# Reshaping a nanobody against a winged helix-turn-helix regulator

The starting design is a nanobody that rests mainly through CDR2 and CDR3 on the helices and loops of a winged helix-turn-helix transcriptional regulator from a Phycisphaerales bacterium. Every structure and binding effect here is computed, not measured.

Target: MALDEVVALAKALSDENRIRILASLRNGERCVCQVIELLALAPSTTSKHLAILKQAGLVQSRKEGRWMHYRLTTSSGTSPAEEAIRWVIANLENDPRIVADDRQLDSILSVERAELCCRQREGRRCC

Starting nanobody: QVQLVESGGGSVQAGGSLRLSCAASGYTFSRATLAWFRQAPGKGDERVAVIYIRLRLTNYADSVKGRFTISQDNAKNTVYLQMNSLKPEDTALYYCASRDLKDGRISWTNWGQGTQVTVSS

Here is the predicted structure of the unmutated complex.
């Protein structure tokens, strides 16, 4: 792995909200609307965080119908990005903010995706 | 329907070892998150170990770190808890739980009934 790749990973991890996104994905995929709801930031700001994580190789995206989903990168199981993800999550499992985010995610996941996106009307989608 | 069945509990002298098994059915095991919990007499529930199978990540409560090991056997859809250097304080009902892979839920949605572990001095 090259020096510039190491630096890119470190830069991507140097933000509280991006770390929260990574932790939120440890038990499954999330659609963009669910991440927006969790962070309570502007949709454009959340999309920028996701783009930074994706460019660094820490998350992957997929389209399901009209929904864009994100998940933690998985490949060989031993790539530098995968090791960084494990390191971050292992050190935060019981962190109070991550625990609170988990509780909020349970509530967020109980809302239909269409309804959630509709509530976030500035987020490019509507009911 | 996801079902979780624990086995391997019993009585053992302090310093001994036991291996618990949690056999799972009705889901895609390789993408699950599973955990072992315990409830000791007069105490609340404690999550002692968790395994994120897809991430190849394990985590432990401080009270058991270095003594307990969680592992998996994908061919048998089974998670194990190897418990070494057992102490009387480890006496508890041990039970497993899993998170629902299909919805990516955070809450523990599937629970086993548990297996008793008793450690005598």
């Amino acid at each position: 792995m090259a020096l510039d790749e190491v630096v890119a990973l470190a830069k991507a991890l140097s933000d509280e909200n991006r770390i929260r996104i990574l932790a939120s994905l440890r038990n499954g995929e999330r659609c963009v609307c669910q991440v927006i709801e969790l962070l309570a930031l502007a949709p454009s700001t959340t999309s920028k965080h996701l783009a930074i994580l994706k460019q660094a190789g820490l998350v992957q995206s997929r389209k399901e119908g009209r929904w864009m989903h994100y998940r933690l990168t998985t490949s060989s199981g031993t790539s530098p990005a995968e090791e960084a993800i494990r390191w971050v999550i292992a050190n935060l499992e019981n962190d109070p903010r991550i625990v609170a985010d988990d509780r909020q995610l349970d509530s967020i996941l109980s809302v239909e995706r269409a309804e959630l996106c509709c509530r976030q009307r500035e987020g490019r989608r509507c009911c | 329907q996801v079902q979780l069945v624990e086995s391997g509990g019993g009585s053992v002298q302090a310093g001994g070892s036991l291996r618990l098994s949690c056999a799972a059915s009705g889901y895609t095991f390789s993408r699950a998150t599973l955990a072992w919990f315990r409830q000791a007499p007069g105490k609340g529930d404690e999550r002692v170990a968790v395994i994120y199978i897809r991430l190849r990540l394990t985590n432990y409560a401080d009270s058991v770190k270095g003594r307990f090991t969680i592992s998996q056997d994908n061919a048998k859809n089974t998670v194990y808890l190897q418990m070494n250097s057992l102490k009387p304080e480890d006496t508890a009902l041990y039970y497993c739980a899993s998170r629902d892979l299909k919805d990516g839920r955070i809450s523990w949605t599937n629970w086993g009934q548990g297996t008793q572990v008793t450690v005598s001095s």

Numbering runs sequentially along each chain, without an antibody scheme. In CDR2, Tyr52, Leu55 and Leu57 cover a patch formed by target Arg26, Leu72, Arg86 and Ile89, while framework Arg47 pairs with target Glu93. CDR3 lies over target Asn27 and Arg30 and a helix bearing Asp102, Leu105 and Asp106.

Each candidate carries replacements in the template, the best nanobody so far.

## Glutamate in place of Leu55, tyrosine in place of Ser107

Leu55 rests against target Arg26 and Leu72, and its backbone hydrogen-bonds to target Arg86. The backbone of Ser107 bonds to target Asp106. For binding, the pair is predicted to be strongly detrimental. No reliable pose emerges. A charge in the leucine's nonpolar seat is a plausible cause, though the tyrosine may contribute.

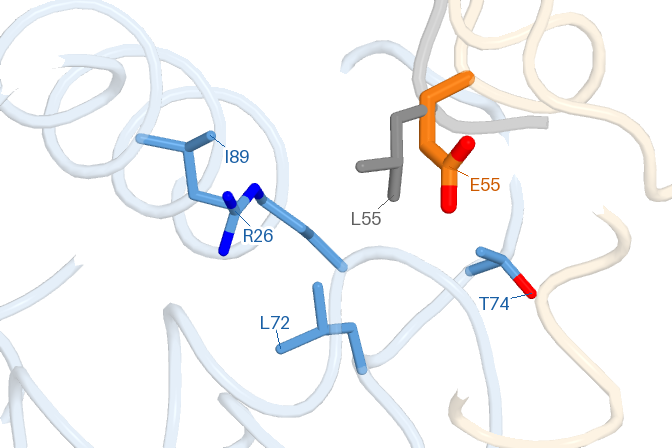
Glutamate (orange) in place of Leu55 (gray), overlaid on the template's pose beside target Arg26, Leu72 and Ile89 (blue). Only one of the repeated predictions is pictured each time, with dashes for its possible hydrogen bonds; the description keeps to bonds found in a majority of the models.

## Glutamate in place of Arg56, histidines in place of Arg99 and Ile106, tryptophan in place of Arg105

Arg56 and Arg105 only graze the target, Arg99 hydrogen-bonds to target Asn27, and Ile106 lies between that asparagine and the helix. Against the template, these replacements are predicted to leave a poorer binder. Its placement is uncertain, so the contacts offer no explanation.

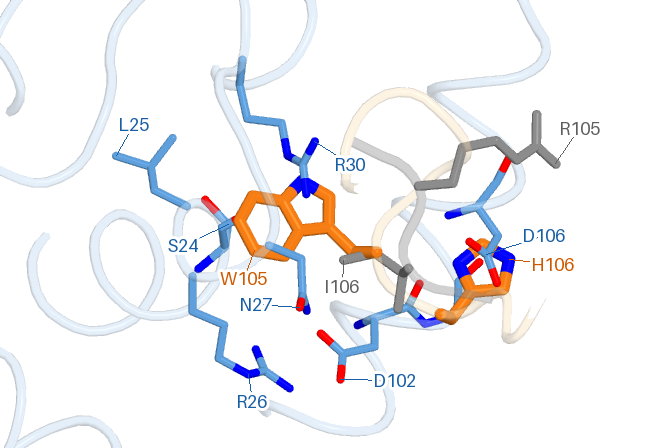
Tryptophan at 105 and histidine at 106, overlaid on the template's pose near target Asn27, Arg30 and Asp102.

## Proline in place of Leu55, valine in place of Arg56

Leu55 sits on target Arg26 and Leu72, while Arg56 brushes target Ser76, Gly77 and Arg86. With these replacements, the complex is expected to form far less readily. There is no dependable pose, but proline removes a backbone NH and may distort CDR2.

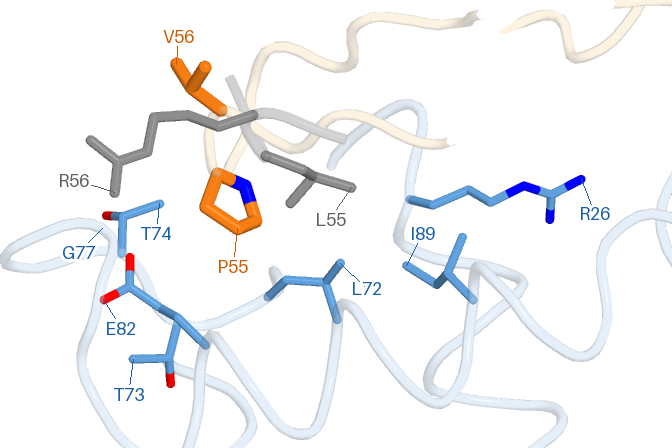
Proline at 55 and valine at 56, with target Arg26, Leu72 and Gly77.

## Proline in place of Arg99, tyrosine in place of Asp103, glycine in place of Arg105, asparagine in place of Ile106

Arg99 bonds to target Asn27 but lies near the like charge of target Arg26. Asp103 and Arg105 are peripheral, and Ile106 contacts target Asn27, Asp102, Leu105 and Asp106. Once these replacements are made, the modelled interaction is greatly strengthened, and the candidate becomes the template.

Asn106 hydrogen-bonds to target Asn27, Arg30, Asp102 and the Ser24 backbone. Pro99 rests on target Asn27, and Tyr52 gains contact with target Ile89, while positions 103 and 105 stay peripheral. Satisfying a polar pocket and removing a repulsion probably both help, though their shares cannot be separated.

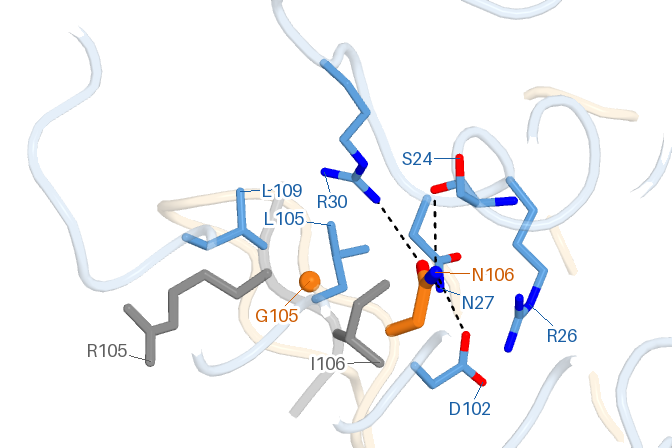
Asparagine at 106 and glycine at 105, with target Ser24, Asn27, Arg30 and Asp102.

## Arginine in place of Pro99, isoleucine in place of Asn106

Pro99 touches target Asn27, and Asn106 bonds into the polar pocket. In this model, restoring the original residues leaves the nanobody much worse at binding. Arg99 regains its bond to target Asn27, but the isoleucine side chain offers only packing. Evidently Tyr103 and Gly105 cannot sustain the earlier gain by themselves.

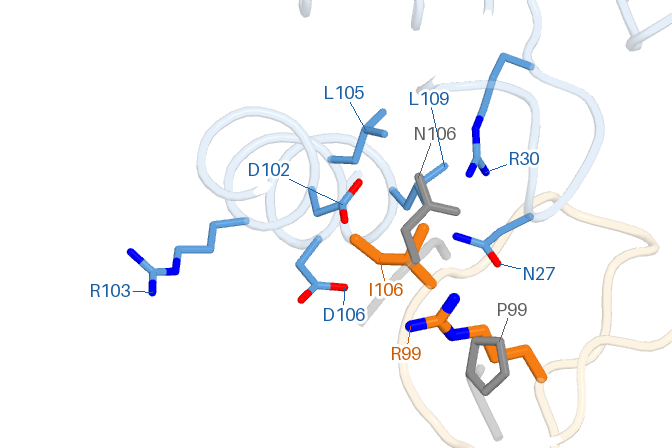
Isoleucine at 106 and arginine at 99, with target Asn27, Asp102 and Leu105.

## Tyrosine in place of Trp108

Trp108 has no persistent contact with the target. For binding, the replacement is predicted to be beneficial, and it is carried forward. Tyr108 makes no lasting contact either, so any explanation is indirect: perhaps the smaller ring lets CDR3 settle better.

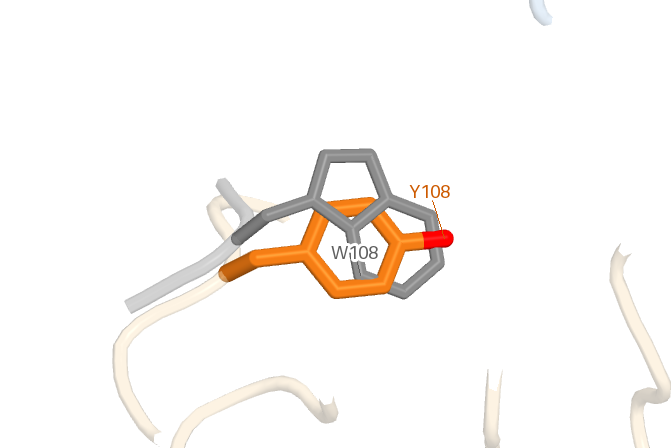
Tyrosine in place of Trp108, with no target residue close enough to draw.

## Glutamate in place of Thr33, glycine in place of Tyr103, aspartate in place of Gly104, alanine in place of Gly105

Thr33 of CDR1 hydrogen-bonds to target Asn27, and the other three skim the surface around target Leu109. The prediction is a far poorer binder than the template, with no trustworthy pose. The added negative charges or the relocation of flexible glycine could be responsible.

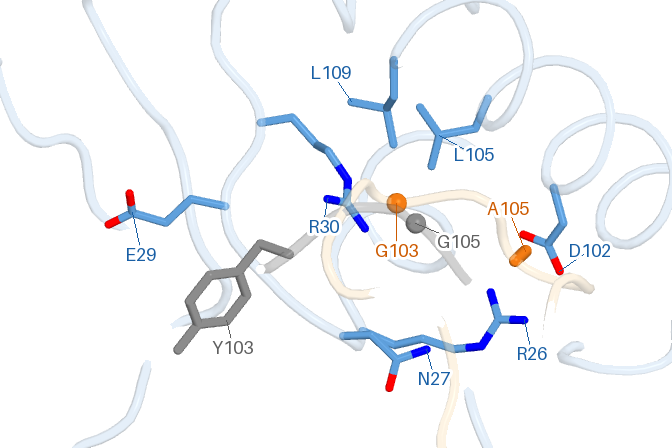
Glycine at 103 and alanine at 105, overlaid on the template's pose near target Asn27, Arg30 and Leu109.

## Glycine in place of Tyr52

Tyr52 hydrogen-bonds to target Arg26 and Glu93 and lies against both, as well as target Ile89. Without its side chain, the complex is expected to form much less readily. No clear pose remains, suggesting that the ring and its hydroxyl anchor CDR2.

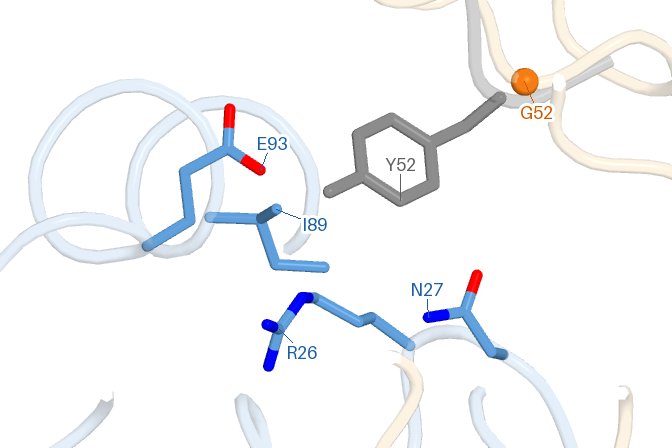
Glycine in place of Tyr52, overlaid on the template's pose near target Arg26, Ile89 and Glu93.

## Phenylalanine in place of Tyr103, tyrosine in place of Gly105

Both old residues lightly touch target Arg30 and Leu109. Once they are replaced, the computed interaction is severely undermined. The nanobody docks differently, with Tyr105 against target Leu72, Ile85, Arg86 and Ile89 and bonded to the target's Thr73 backbone. The new ring may compete for the patch CDR2 had occupied.

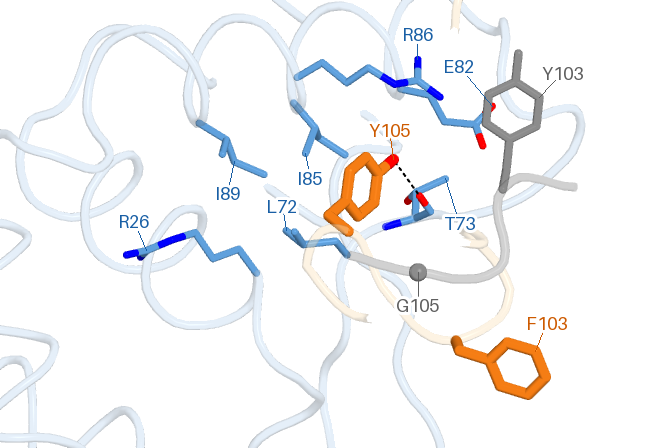
Tyrosine at 105 and phenylalanine at 103, with the template overlaid on the new pose near target Leu72, Arg86 and Ile89.

## Methionine in place of Ile53, arginine in place of Gly105

Ile53 makes no stable target contact, and Gly105 grazes target Asn27, Arg30, Leu105 and Leu109. In this model, the pair appears to leave the nanobody better at binding, and both enter the template.

Arg105 forms a salt bridge with target Asp106, bonds to its backbone and lies along target Leu109, although Asn106 loses its bond to target Arg30. The starting arginine hardly engaged here, so the remodelled loop may present it better. Met53 stays off the interface, but could help indirectly.

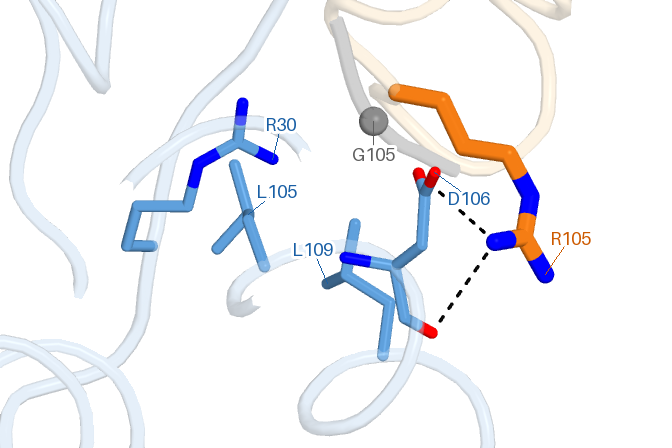
Arginine in place of Gly105, with target Arg30, Asp106 and Leu109.

## Tyrosine in place of Leu57, alanine in place of Ser107

Leu57 nestles against target Arg86 and Ile89, and Ser107 hydrogen-bonds to target Asp106. The predicted effect on binding is strongly detrimental. Tyr57 keeps only the arginine contact, Ala107 loses the bond, and binder residues 54 to 56 shed contacts too. The bulkier ring may be displacing CDR2.

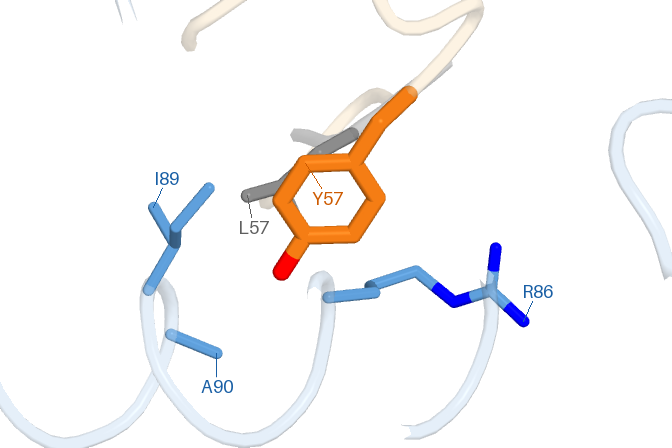
Tyrosine in place of Leu57, with target Arg86, Ile89 and Ala90.

## Asparagine in place of Thr33, aspartate in place of Asn106

Both old residues bond to target Asn27, and Asn106 also bonds to target Ser24 and Asp102. Against the template, this candidate is predicted to be a much poorer binder. Asn33 keeps its bond. The new aspartate pairs with target Arg30, but loses the Ser24 and Asp102 bonds and sits near target Asp102 and Asp106. Repulsion and the missing amide donor probably outweigh the salt bridge.

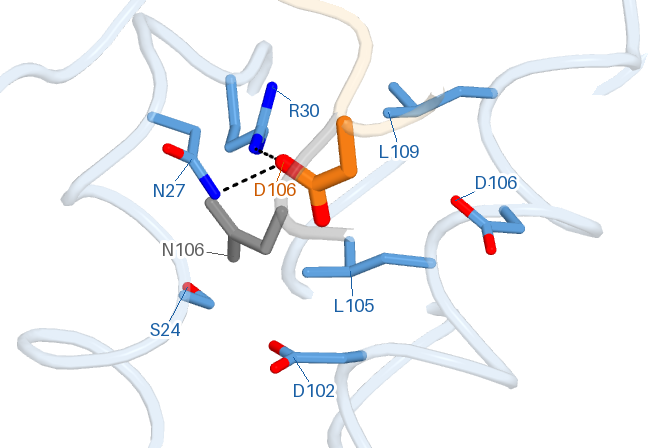
Aspartate in place of Asn106, with target Arg30, Asp102 and Asp106.

## Asparagine in place of Tyr52, glutamine in place of Asn106

Tyr52 contacts target Arg26, Ile89 and Glu93, while Asn106 fills the polar pocket. If both are replaced, the complex is expected to form far less readily, and its geometry is unresolved. Losing the ring may suffice, as with glycine, so this says little about glutamine's extra length.

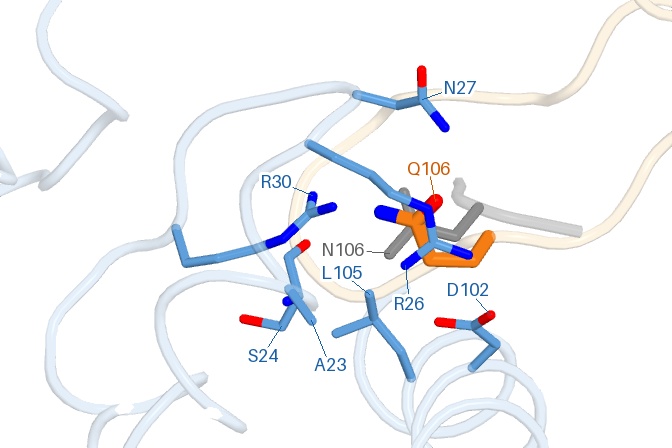
Glutamine in place of Asn106, overlaid on the template's pose near target Ser24, Asn27 and Asp102.

## Valine in place of Arg54, methionine in place of Leu57, serine in place of Gly104, leucine in place of Arg105

Arg54 touches target Thr74 near the like-charged Arg71, and Leu57 covers target Arg86 and Ile89. The Gly104 backbone bonds to target Arg30, and Arg105 pairs with target Asp106. Once all are replaced, the modelled interaction is greatly undermined.

Met57 and Ser104 preserve the old contacts, but Val54 scarcely reaches the target, Leu105 retains only target Leu109, and Tyr52 leaves target Ile89. The lost salt bridge is a likely contributor.

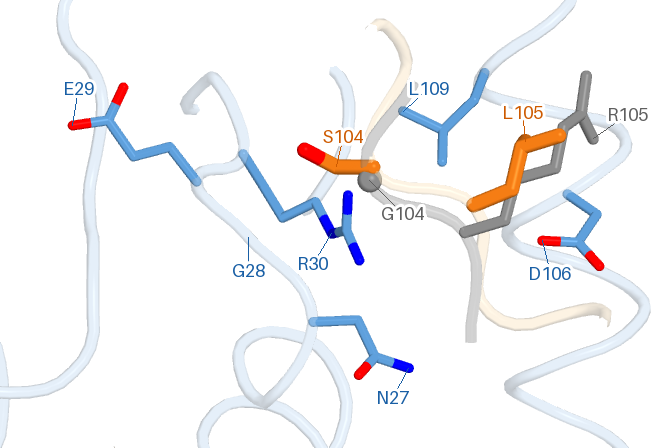
Serine at 104 and leucine at 105, with target Arg30, Asp106 and Leu109.

## Aspartate in place of Tyr103, isoleucine in place of Asn106

Tyr103 brushes target Arg30 and Leu109, and Asn106 bonds to target Ser24, Asn27 and Asp102. In this model, the reversions leave the nanobody worse at binding. Isoleucine cannot make the amide's bonds, and Arg105 loses its salt bridge. New backbone bonds, including one from Asp103 to target Arg30, may partly compensate.

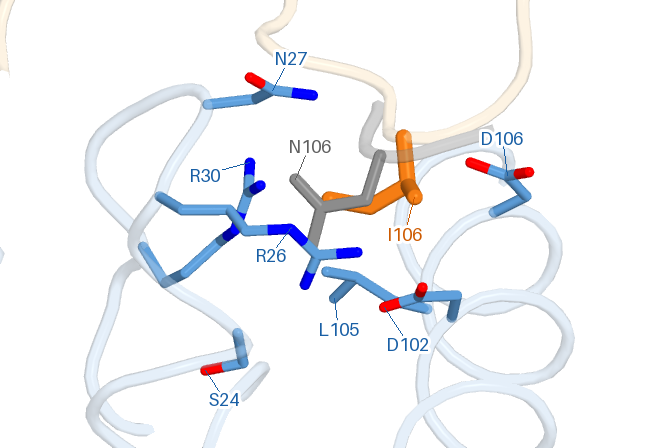
Isoleucine in place of Asn106, with target Ser24, Asn27, Asp102 and Leu105.

## Glutamate in place of Leu57

Leu57 lies on target Arg86 and Ile89. For binding, glutamate here is predicted to be highly detrimental, and no convincing pose is found. Despite the arginine's charge, this spot seems to call for nonpolar packing, where burying a carboxylate would be costly.

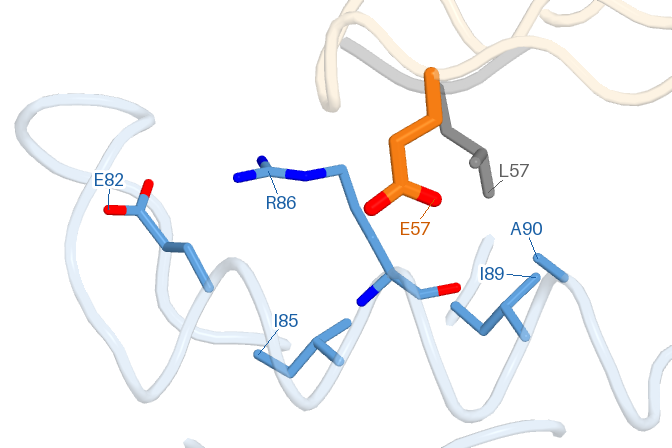
Glutamate in place of Leu57, overlaid on the template's pose near target Arg86 and Ile89.

## Histidine in place of Tyr103, lysine in place of Ser107

Tyr103 skims target Arg30 and Leu109, and Ser107 bonds to target Asp106. Against the template, the pair is predicted to give a poorer binder. His103 stays peripheral, Lys107 touches the aspartate without a salt bridge, and Arg54 leaves target Thr74. A short hydroxyl may suit this geometry better than a long cation.

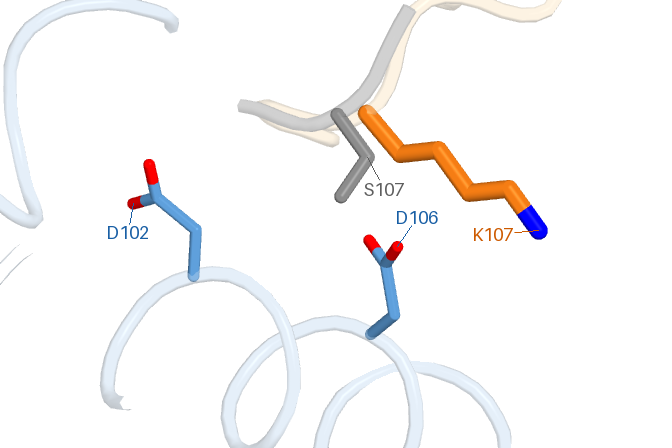
Lysine in place of Ser107, with target Asp102 and Asp106.

## Alanine in place of Pro99

Pro99 now makes only glancing contact with target Asn27. With alanine here, the complex is expected to form much less readily. Ala99 has no lasting contact, and although Asn106 gains some, Arg105 lets go of target Asp106 and Tyr52 of target Ile89. Proline probably acts by holding CDR3 in shape.

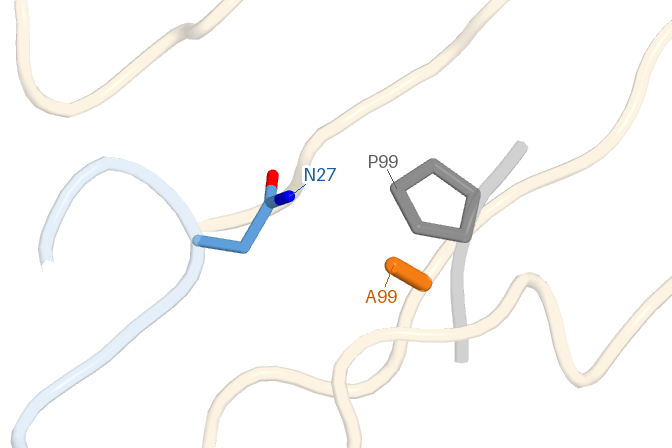
Alanine in place of Pro99, with target Asn27.

## What this target wants from a binder

The best design is the template that acquired Met53 and regained Arg105. It differs from the start by Met53, Pro99, Tyr103, Asn106 and Tyr108, and is predicted to bind far better, through a confidently modelled interface.

Final nanobody: QVQLVESGGGSVQAGGSLRLSCAASGYTFSRATLAWFRQAPGKGDERVAVIYMRLRLTNYADSVKGRFTISQDNAKNTVYLQMNSLKPEDTALYYCASPDLKYGRNSYTNWGQGTQVTVSS

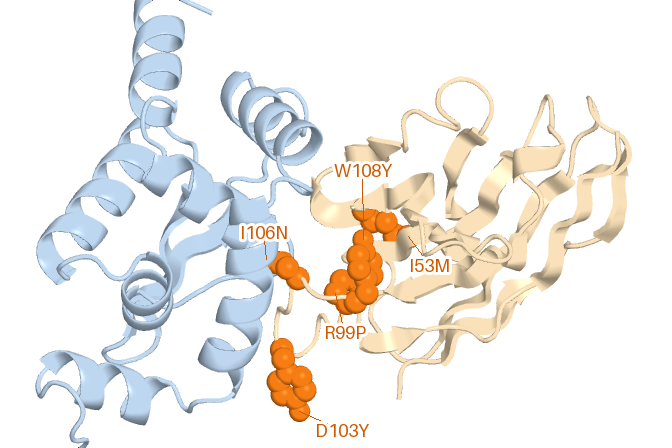
The final complex, with the target pale blue, the nanobody pale orange and side chains that differ from the start as orange spheres.

In CDR2, the predictions favor tyrosine at 52, against target Arg26, Ile89 and Glu93, with leucines at 55 and 57 on the neighboring nonpolar surface. In CDR3, they favor a neutral amide at 106 for the pocket of target Ser24, Asn27 and Asp102, flanked by arginine at 105 and serine at 107 to engage target Asp106. The preferences at 55 and 105 to 107 rest on combined replacements and are less certain. Single replacements support proline at 99 and tyrosine at 108, which make little or no contact and probably shape the loop.

The predictions disfavor removing the ring at 52, putting acids at 55, 57 or 106, and giving up the proline at 99. Candidates with large aromatics at 57 or 105 also fare poorly. A nearby opposite charge is not reason enough to add a charged side chain, because this surface mixes acids with bases and its arginines also serve as packing partners.